# Reshaping a minibinder for a DUF4258 protein

The target is a DUF4258 domain-containing protein from Thermotogales.

Target sequence: MDKLYISLIDKEALLTPHVYERMLERGITLEELVEMLESKDSMAVMQKNFRIKVTNGNISAILQLSGSVLYIITVFRENKKKAH

Starting minibinder: SKEEVLERLEELIEKLENAKNAADFLKVIIKIAEVLEKAGITIEQIKAAFEKLEGGDEDENAELSAREFLKVLKIVLSQ

Predicted starting complex, target first:
């Protein structure tokens, strides 16, 4: 299980090999994921069960907080639609 | 006390509602999680409270407002 350090929140997020493989299948690099998570322009919204969607409008990650541990449970690319 | 925990959570929920970016949002979420952990509240209790609020028919990808989350936390603390 890989760890990604997110400097803006001083916390590591865990990325499983399975999630990483699916991320690559979707054409999303680890660099893009880290850049999105480190951007002050990224936005977040809560979903049920302490799931948090973080996005820069291009790619999104669903994070799950379990106790004090932060997990990346999915990463996907957003649609190209704008303003609609 | 439960009252002190709830008061702290209400303060954090207000900050969550006002967060302007993902980093600020996540910082508040982490603090909320720390408060819940110190109070002995588990993720399973929170999941159960979600089921009580919505009857279990909500899409798990549905967005949750800060005020809706506070309602869930009040349910957990009432038990």
């Amino acid at each position: 299980m890989d760890k990604l350090y997110i400097s803006l929140i001083d916390k590591e997020a865990l990325l499983t090999p399975h999630v990483y493989e699916r991320m690559l299948e979707r054409g999303i690099t680890l660099e893009e994921l880290v850049e999105m998570l480190e951007s002050k322009d990224s936005m977040a919204v809560m979903q049920k069960n302490f799931r948090i969607k973080v996005t820069n409008g291009n790619i999104s990650a669903i994070l799950q907080l379990s106790g004090s541990v932060l997990y990346i449970i999915t990463v996907f690319r957003e649609n190209k639609k704008k303003a609609h | 006390s439960k009252e002190e925990v709830l008061e702290r959570l209400e303060e954090l929920i207000e900050k969550l509602e006002n967060a302007k970016n993902a980093a600020d949002f996540l910082k508040v979420i982490i603090k909320i999680a720390e408060v819940l952990e110190k109070a002995g509240i588990t993720i399973e209790q929170i999941k159960a409270a979600f089921e009580k609020l919505e009857g279990g028919d909500e899409d798990e990808n549905a967005e949750l407002s800060a005020r809706e989350f506070l309602k869930v936390l009040k349910i957990v603390l009432s038990q």

Nothing here is measured: every structure and every effect on binding is a prediction.

## The binder's long loop and helix 2

The first step makes three binder mutations: Lys47Glu, Asn61Gln and Glu63Leu. Lys47 rests against target Asn49, Asn61 makes a backbone hydrogen bond to target Gln47, and Glu63 touches target Val45.

The result is a loss of predicted affinity, so the starting design remains the template, the best design so far. Glu47 and Leu63 keep the same partners, but Gln61 loses the hydrogen bond, a plausible cost.

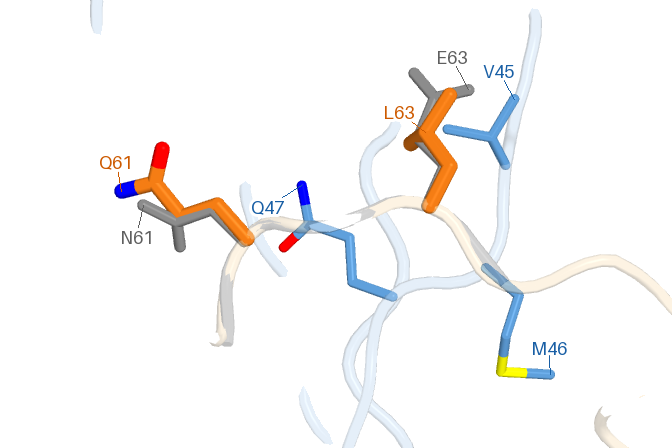
Glu63Leu and Asn61Gln by target Val45, Met46 and Gln47, with old side chains gray, new ones orange and target residues blue. Here and below, any dashes link polar atoms that lie close in one sampled model; the text follows the consensus of the predictions, so the two can differ.

Next come Phe25Asp, Lys47Glu and Glu58Lys. Phe25 covers target Ala44, Val45, Met46 and Ile52, Lys47 meets target Asn49, and Glu58 grazes target Lys48.

The predicted binding verdict is strongly unfavorable. Asp25 reaches only target Ala44. A short, charged side chain probably makes a poor cover for this hydrophobic patch.

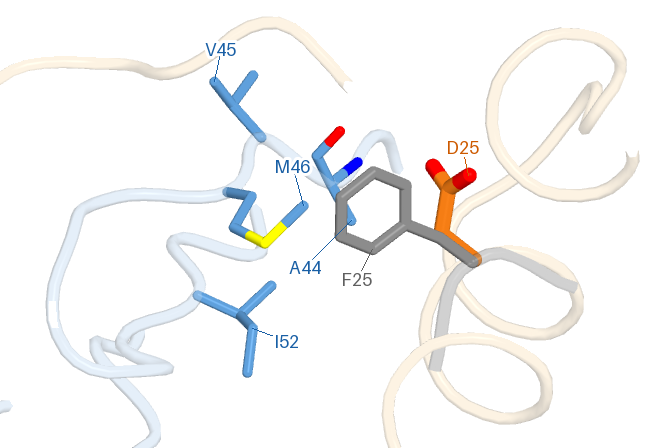
Phe25Asp with target Ala44, Val45, Met46 and Ile52.

Ala22Val, Lys47Leu and Asp59Gln follow. Ala22 nestles against target Ser42 and Met43, sharing a backbone hydrogen bond with the serine. Lys47 touches target Asn49, and Asp59 skims target Lys48.

With these introduced, modelled affinity falls. Val22 reaches target Val54 but loses the hydrogen bond, perhaps because its bulk holds the backbones apart.

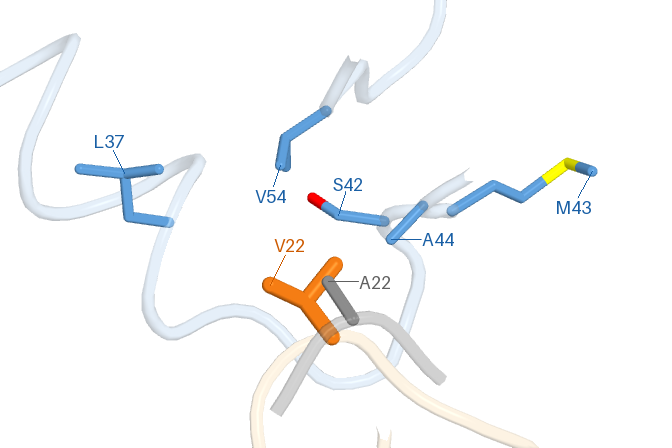
Ala22Val near target Ser42, Met43 and Val54.

Another step combines Ala23Phe, Leu26Tyr and Ala62Gln. Ala23 touches target Leu8, Leu26 sits among target Ile9, Ile52 and Leu63, and Ala62 brushes target residues 46 to 48.

This variant's computed affinity decreases sharply. Phe23 adds target Ile9 and Gln62 bonds to the backbone of target Lys48, but Tyr26 trades target Ile52 and Leu63 for Val54. Its polar-tipped ring may not fit where leucine does.

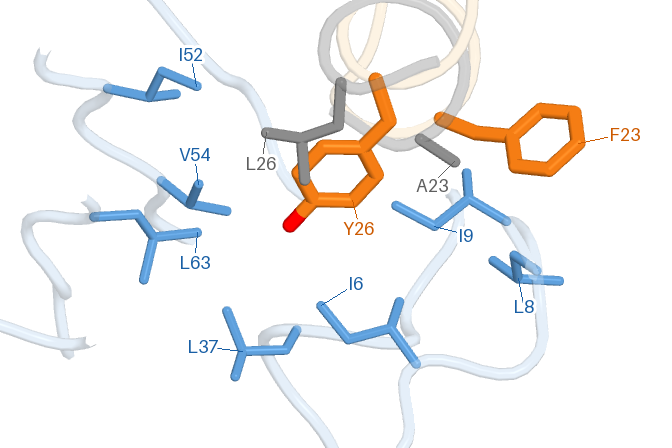
Leu26Tyr and Ala23Phe among target Leu8, Ile9, Ile52, Val54 and Leu63.

Now consider Ala33Leu, Phe50Val, Asp59Asn and Glu63Lys. Ala33 meets target Leu65, and the binder's Phe50 lies against target Lys48 and Asn49. Asp59 and Glu63 border target Lys48 and Val45, respectively.

With these on the binder, predicted affinity roughly matches that of the template, which stays. Val50 shifts to the target's own Phe50, while the other three keep their neighbors. Gains and losses nearby may cancel.

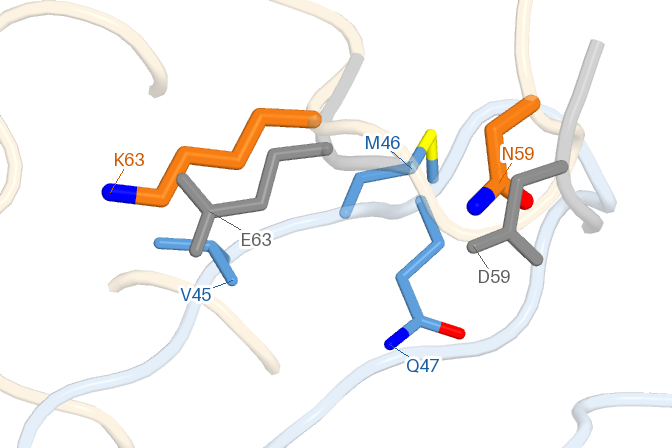
Glu63Lys and Asp59Asn with target Val45, Met46 and Gln47.

Asn21Val, Ala22Leu, Lys27Tyr and Ile30Val arrive together. Asn21 grazes target Lys40 and Ser42, Ala22 and Lys27 hydrogen-bond to the target backbone at Ser42 and Leu8, respectively, and Ile30 touches target Lys11.

The predicted grip is far looser than before. Val30 keeps its partner, but Val21 has no steady contact and both hydrogen bonds disappear. Crowding at position 22 is again a possible cause.

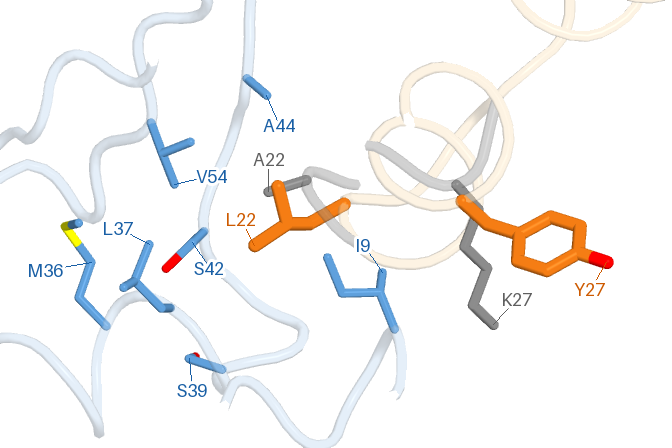
Ala22Leu and Lys27Tyr near target Ile9, Ser42 and Val54.

## Around target Met46 and Ile52

The next mutations are Phe25Gln, Lys27His, Ala62Gln and Phe69Tyr. Phe25 spans its hydrophobic patch, Lys27 bonds to target Leu8, Ala62 skims target Lys48, and Phe69, in helix 4, contacts target Met46 and Phe50.

The variant shows a loss in predicted affinity. Tyr69 keeps both partners, His27 loses its bond, and Gln25 and Gln62 gain bonds to the target backbone. These apparently cannot compensate when position 25 covers only target Ala44.

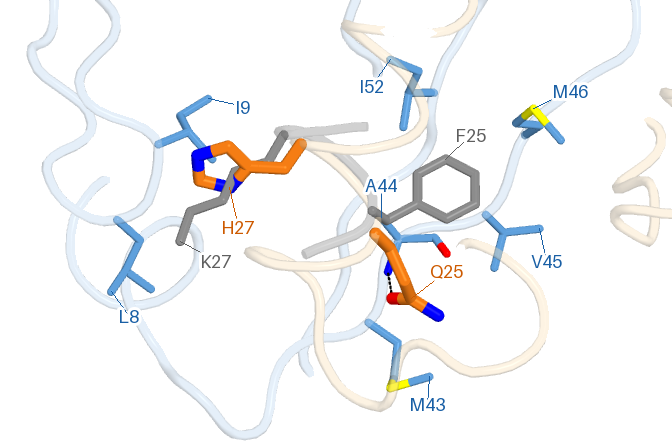
Phe25Gln and Lys27His with target Leu8, Ile9, Ala44 and Met46.

Asp59Leu, Leu64Val and Phe69Leu change the loop and helix 4. Asp59 grazes target Lys48, Leu64 lies along target Met46 and Gln47, and Phe69 meets target Met46 and Phe50.

Here the computed binding verdict is neutral, and the template stands. Val64 keeps a backbone hydrogen bond with target Met46 and adds target Lys48, while Leu69 retains only target Phe50. Both sites seem to tolerate smaller hydrophobic residues.

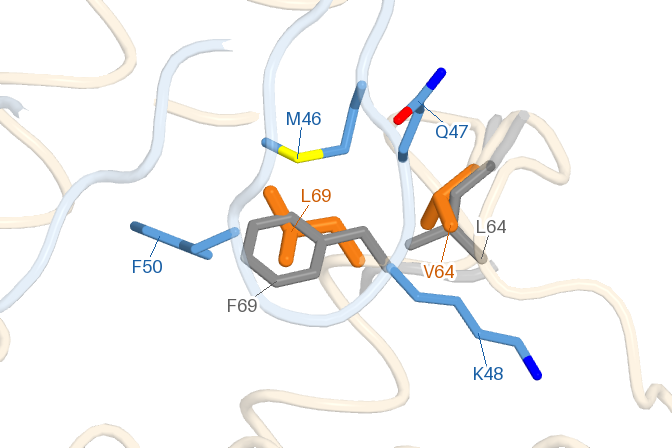
Leu64Val and Phe69Leu by target Met46, Gln47, Lys48 and Phe50.

Ala22Val, Phe25Met, Lys27Met and Leu36Arg all fall in helix 2. They replace the residues bonded to target Ser42 and Leu8, the ring over target Met46, and a leucine against target Phe50.

With all four introduced, expected affinity falls steeply. Arg36 still meets target Phe50, but both bonds vanish and Met25 touches only target Ala44. Hydrophobicity alone may not replace the broad ring.

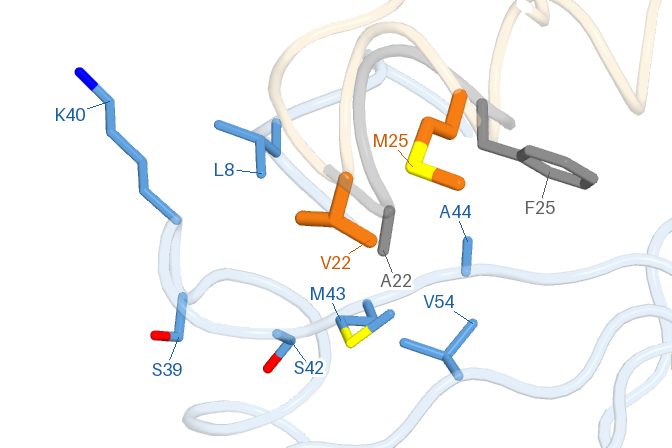
Ala22Val and Phe25Met near target Ser42, Met43, Ala44 and Val54.

Then come Leu26Ala, Ile30Val, Ala33Glu and Phe50Tyr. Leu26 contacts target Ile9, Ile52 and Leu63, Ile30 target Lys11, Ala33 target Leu65, and binder Phe50 target Lys48 and Asn49.

The variant's predicted affinity decreases greatly. The binder cannot be placed reliably, so its contacts are unknown. Shrinking Leu26 and putting a charge beside target Leu65 could both undermine hydrophobic packing.

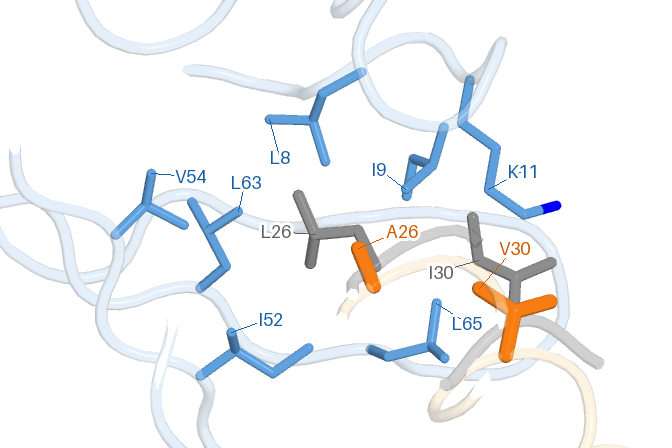
Leu26Ala and Ile30Val with target Ile9, Lys11, Ile52 and Leu63.

Phe25Ile, Glu37Asp and Ala62Ser alter the ring over target Met46 and Ile52, plus residues that merely brush target Ser68 and Lys48.

On this binder, modelled affinity drops relative to the template. Asp37 and Ser62 make little or no contact, and Ile25 holds only target Ala44, suggesting that a branched side chain lacks the ring's reach.

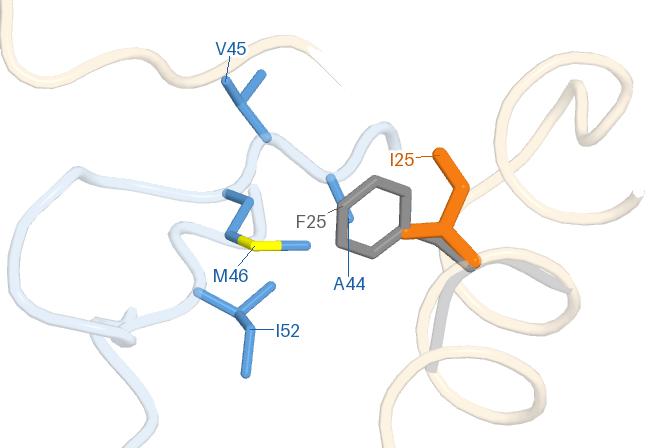
Phe25Ile beside target Ala44, Val45, Met46 and Ile52.

## The start of helix 2 and target Leu8

This step joins Ala23Tyr, Phe25Leu, Asp59Tyr and Phe69Leu. Ala23 touches target Leu8, both phenylalanines contact target Met46, and Asp59 skims target Lys48.

The computed grip is much looser than before. Tyr23 hydrogen-bonds to the backbone of target Leu37 and Ser39, but Leu25 hardly reaches its patch and binder Ala22 leaves target Ser42. The helix may be seated differently.

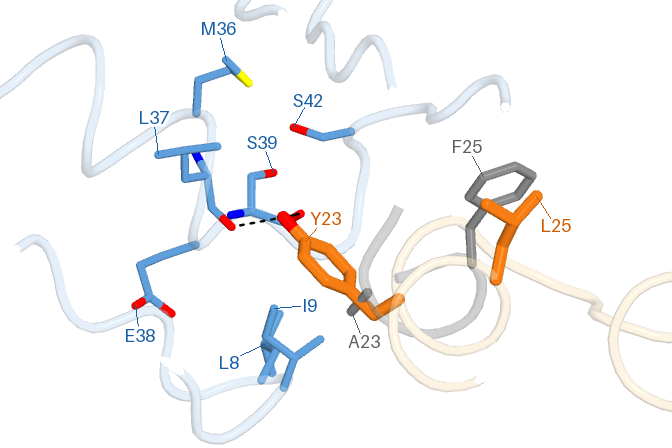
Ala23Tyr and Phe25Leu with target Leu8, Leu37, Ser39 and Ser42.

Ala23Pro, Ile30Val and Leu64Ile come next. Ala23 meets target Leu8, Ile30 target Lys11, and Leu64 target Met46 and Gln47.

The result is a gain in predicted affinity, and all three enter the template. Pro23 adds target Glu38, Ser39 and Lys40, Val30 adds target Ile9, and Ile64 preserves the backbone bond. Proline often suits a helix's first turn and may fill this space without disturbing its neighbors, though its contribution is not isolated.

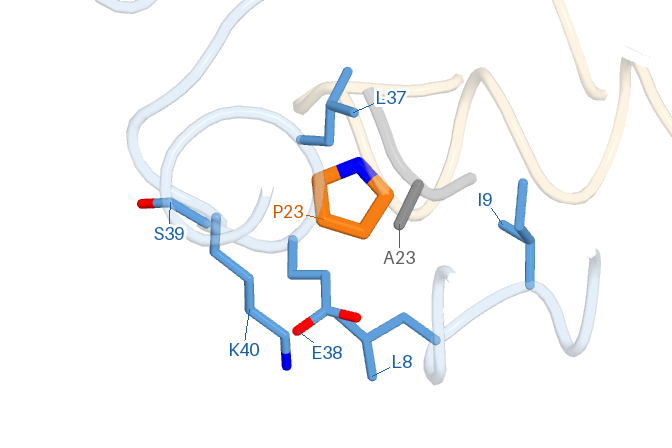
Ala23Pro among target Leu8, Glu38, Ser39 and Lys40.

That template receives Pro23Arg, Leu26Glu, Glu54Lys and Glu60Leu. Pro23 has the contacts just described, Leu26 now meets target Ile9, Val54 and Leu63, and Glu54 and Glu60 form salt bridges with target Lys48 and Arg51, respectively.

For this set, the predicted binding verdict is heavily unfavorable. Arg23 keeps only target Leu8, Glu26 only target Ile9, and both bridges break. Charge in a hydrophobic site probably compounds the loss of paired charges.

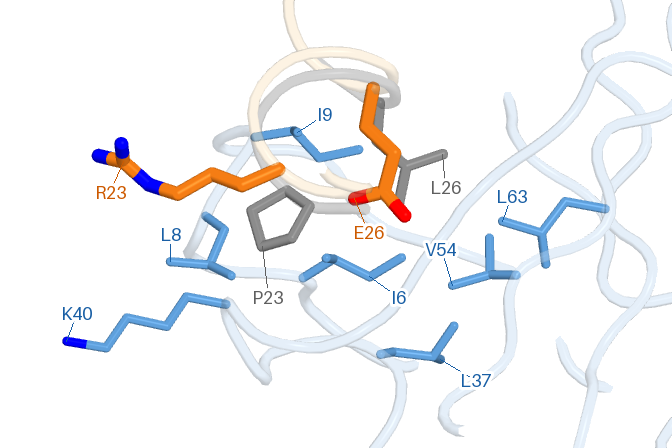
Pro23Arg and Leu26Glu near target Leu8, Ile9, Val54 and Leu63.

## Target Phe50 and the flanking loops

Ile29Val, Ile46Val, Phe50Leu and Phe69Leu each trim a hydrophobic side chain. Ile29 touches target Phe50, Ile52 and Leu65, and Ile46 grazes target Asn49. Binder Phe50 meets target Lys48 and Asn49, and Phe69 target Met46 and Phe50.

With these introduced, modelled affinity rises, and all four carry forward. Val29 exchanges target Phe50 for Met46, while Val46, Leu50 and Leu69 gather around target Phe50. Binder Glu37 also gains a hydrogen bond to target Ser68. Together, the smaller residues may let the surfaces settle closer.

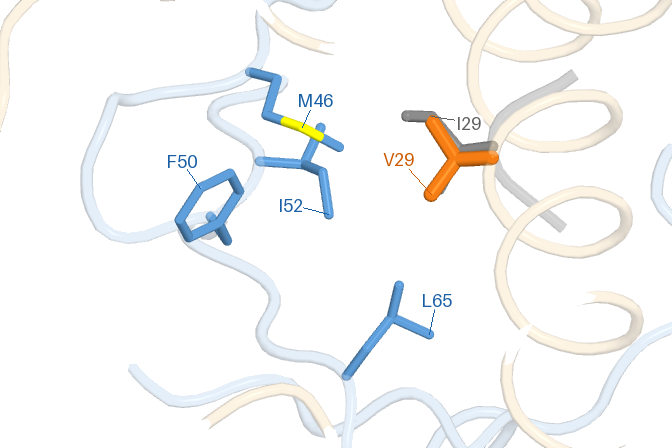
Ile29Val with target Met46, Phe50, Ile52 and Leu65.

Lys20Arg, Asn21Ser and Asn61Glu lie in binder loops. Lys20 brushes target Met43, Asn21 rests on target Lys40, and Asn61 now hydrogen-bonds to target Asn49.

Predicted affinity is roughly maintained, and the template is unchanged. Arg20 grazes target Lys40, Ser21 still rests on it, and Glu61 swaps the bond for contact with target Gln47. These edge positions seem to accept this polar combination.

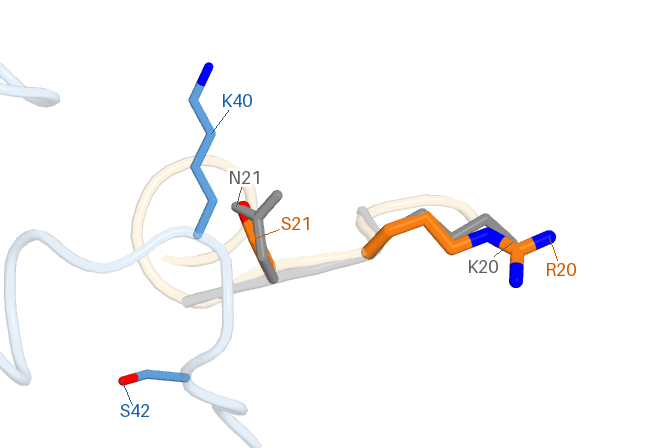
Asn21Ser and Lys20Arg by target Lys40 and Ser42.

## The whole interface

The best design carries Ala23Pro, Ile29Val, Ile30Val, Ile46Val, Phe50Leu, Leu64Ile and Phe69Leu. It is predicted to bind far better than the start, with a confidently modelled interface.

Final sequence: SKEEVLERLEELIEKLENAKNAPDFLKVVVKIAEVLEKAGITIEQVKAALEKLEGGDEDENAEISARELLKVLKIVLSQ

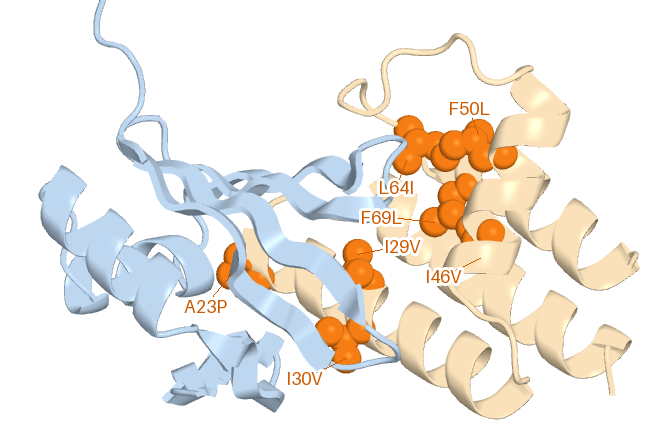
The final complex, with the target pale blue, the binder pale orange and side chains that differ from the start as orange spheres.

The predictions favor a binder whose helix 2 lays Phe25 across target Ala44, Val45, Met46 and Ile52, with Leu26 against target Ile9, Val54 and Leu63. They favor a small Ala22 bonded to target Ser42, a compact Pro23, and valines at 29 and 30. Target Phe50 appears best surrounded by modest aliphatic residues at binder positions 46, 50 and 69. The long loop contributes backbone hydrogen bonds to target Met46, Lys48 and Asn49, while binder Glu54 and Glu58 complement that lysine's charge.

Because the mutations come in groups, each single-position lesson is an inference. Still, the predictions argue against replacing Phe25 or Leu26, enlarging Ala22, or putting an aromatic residue or arginine at position 23.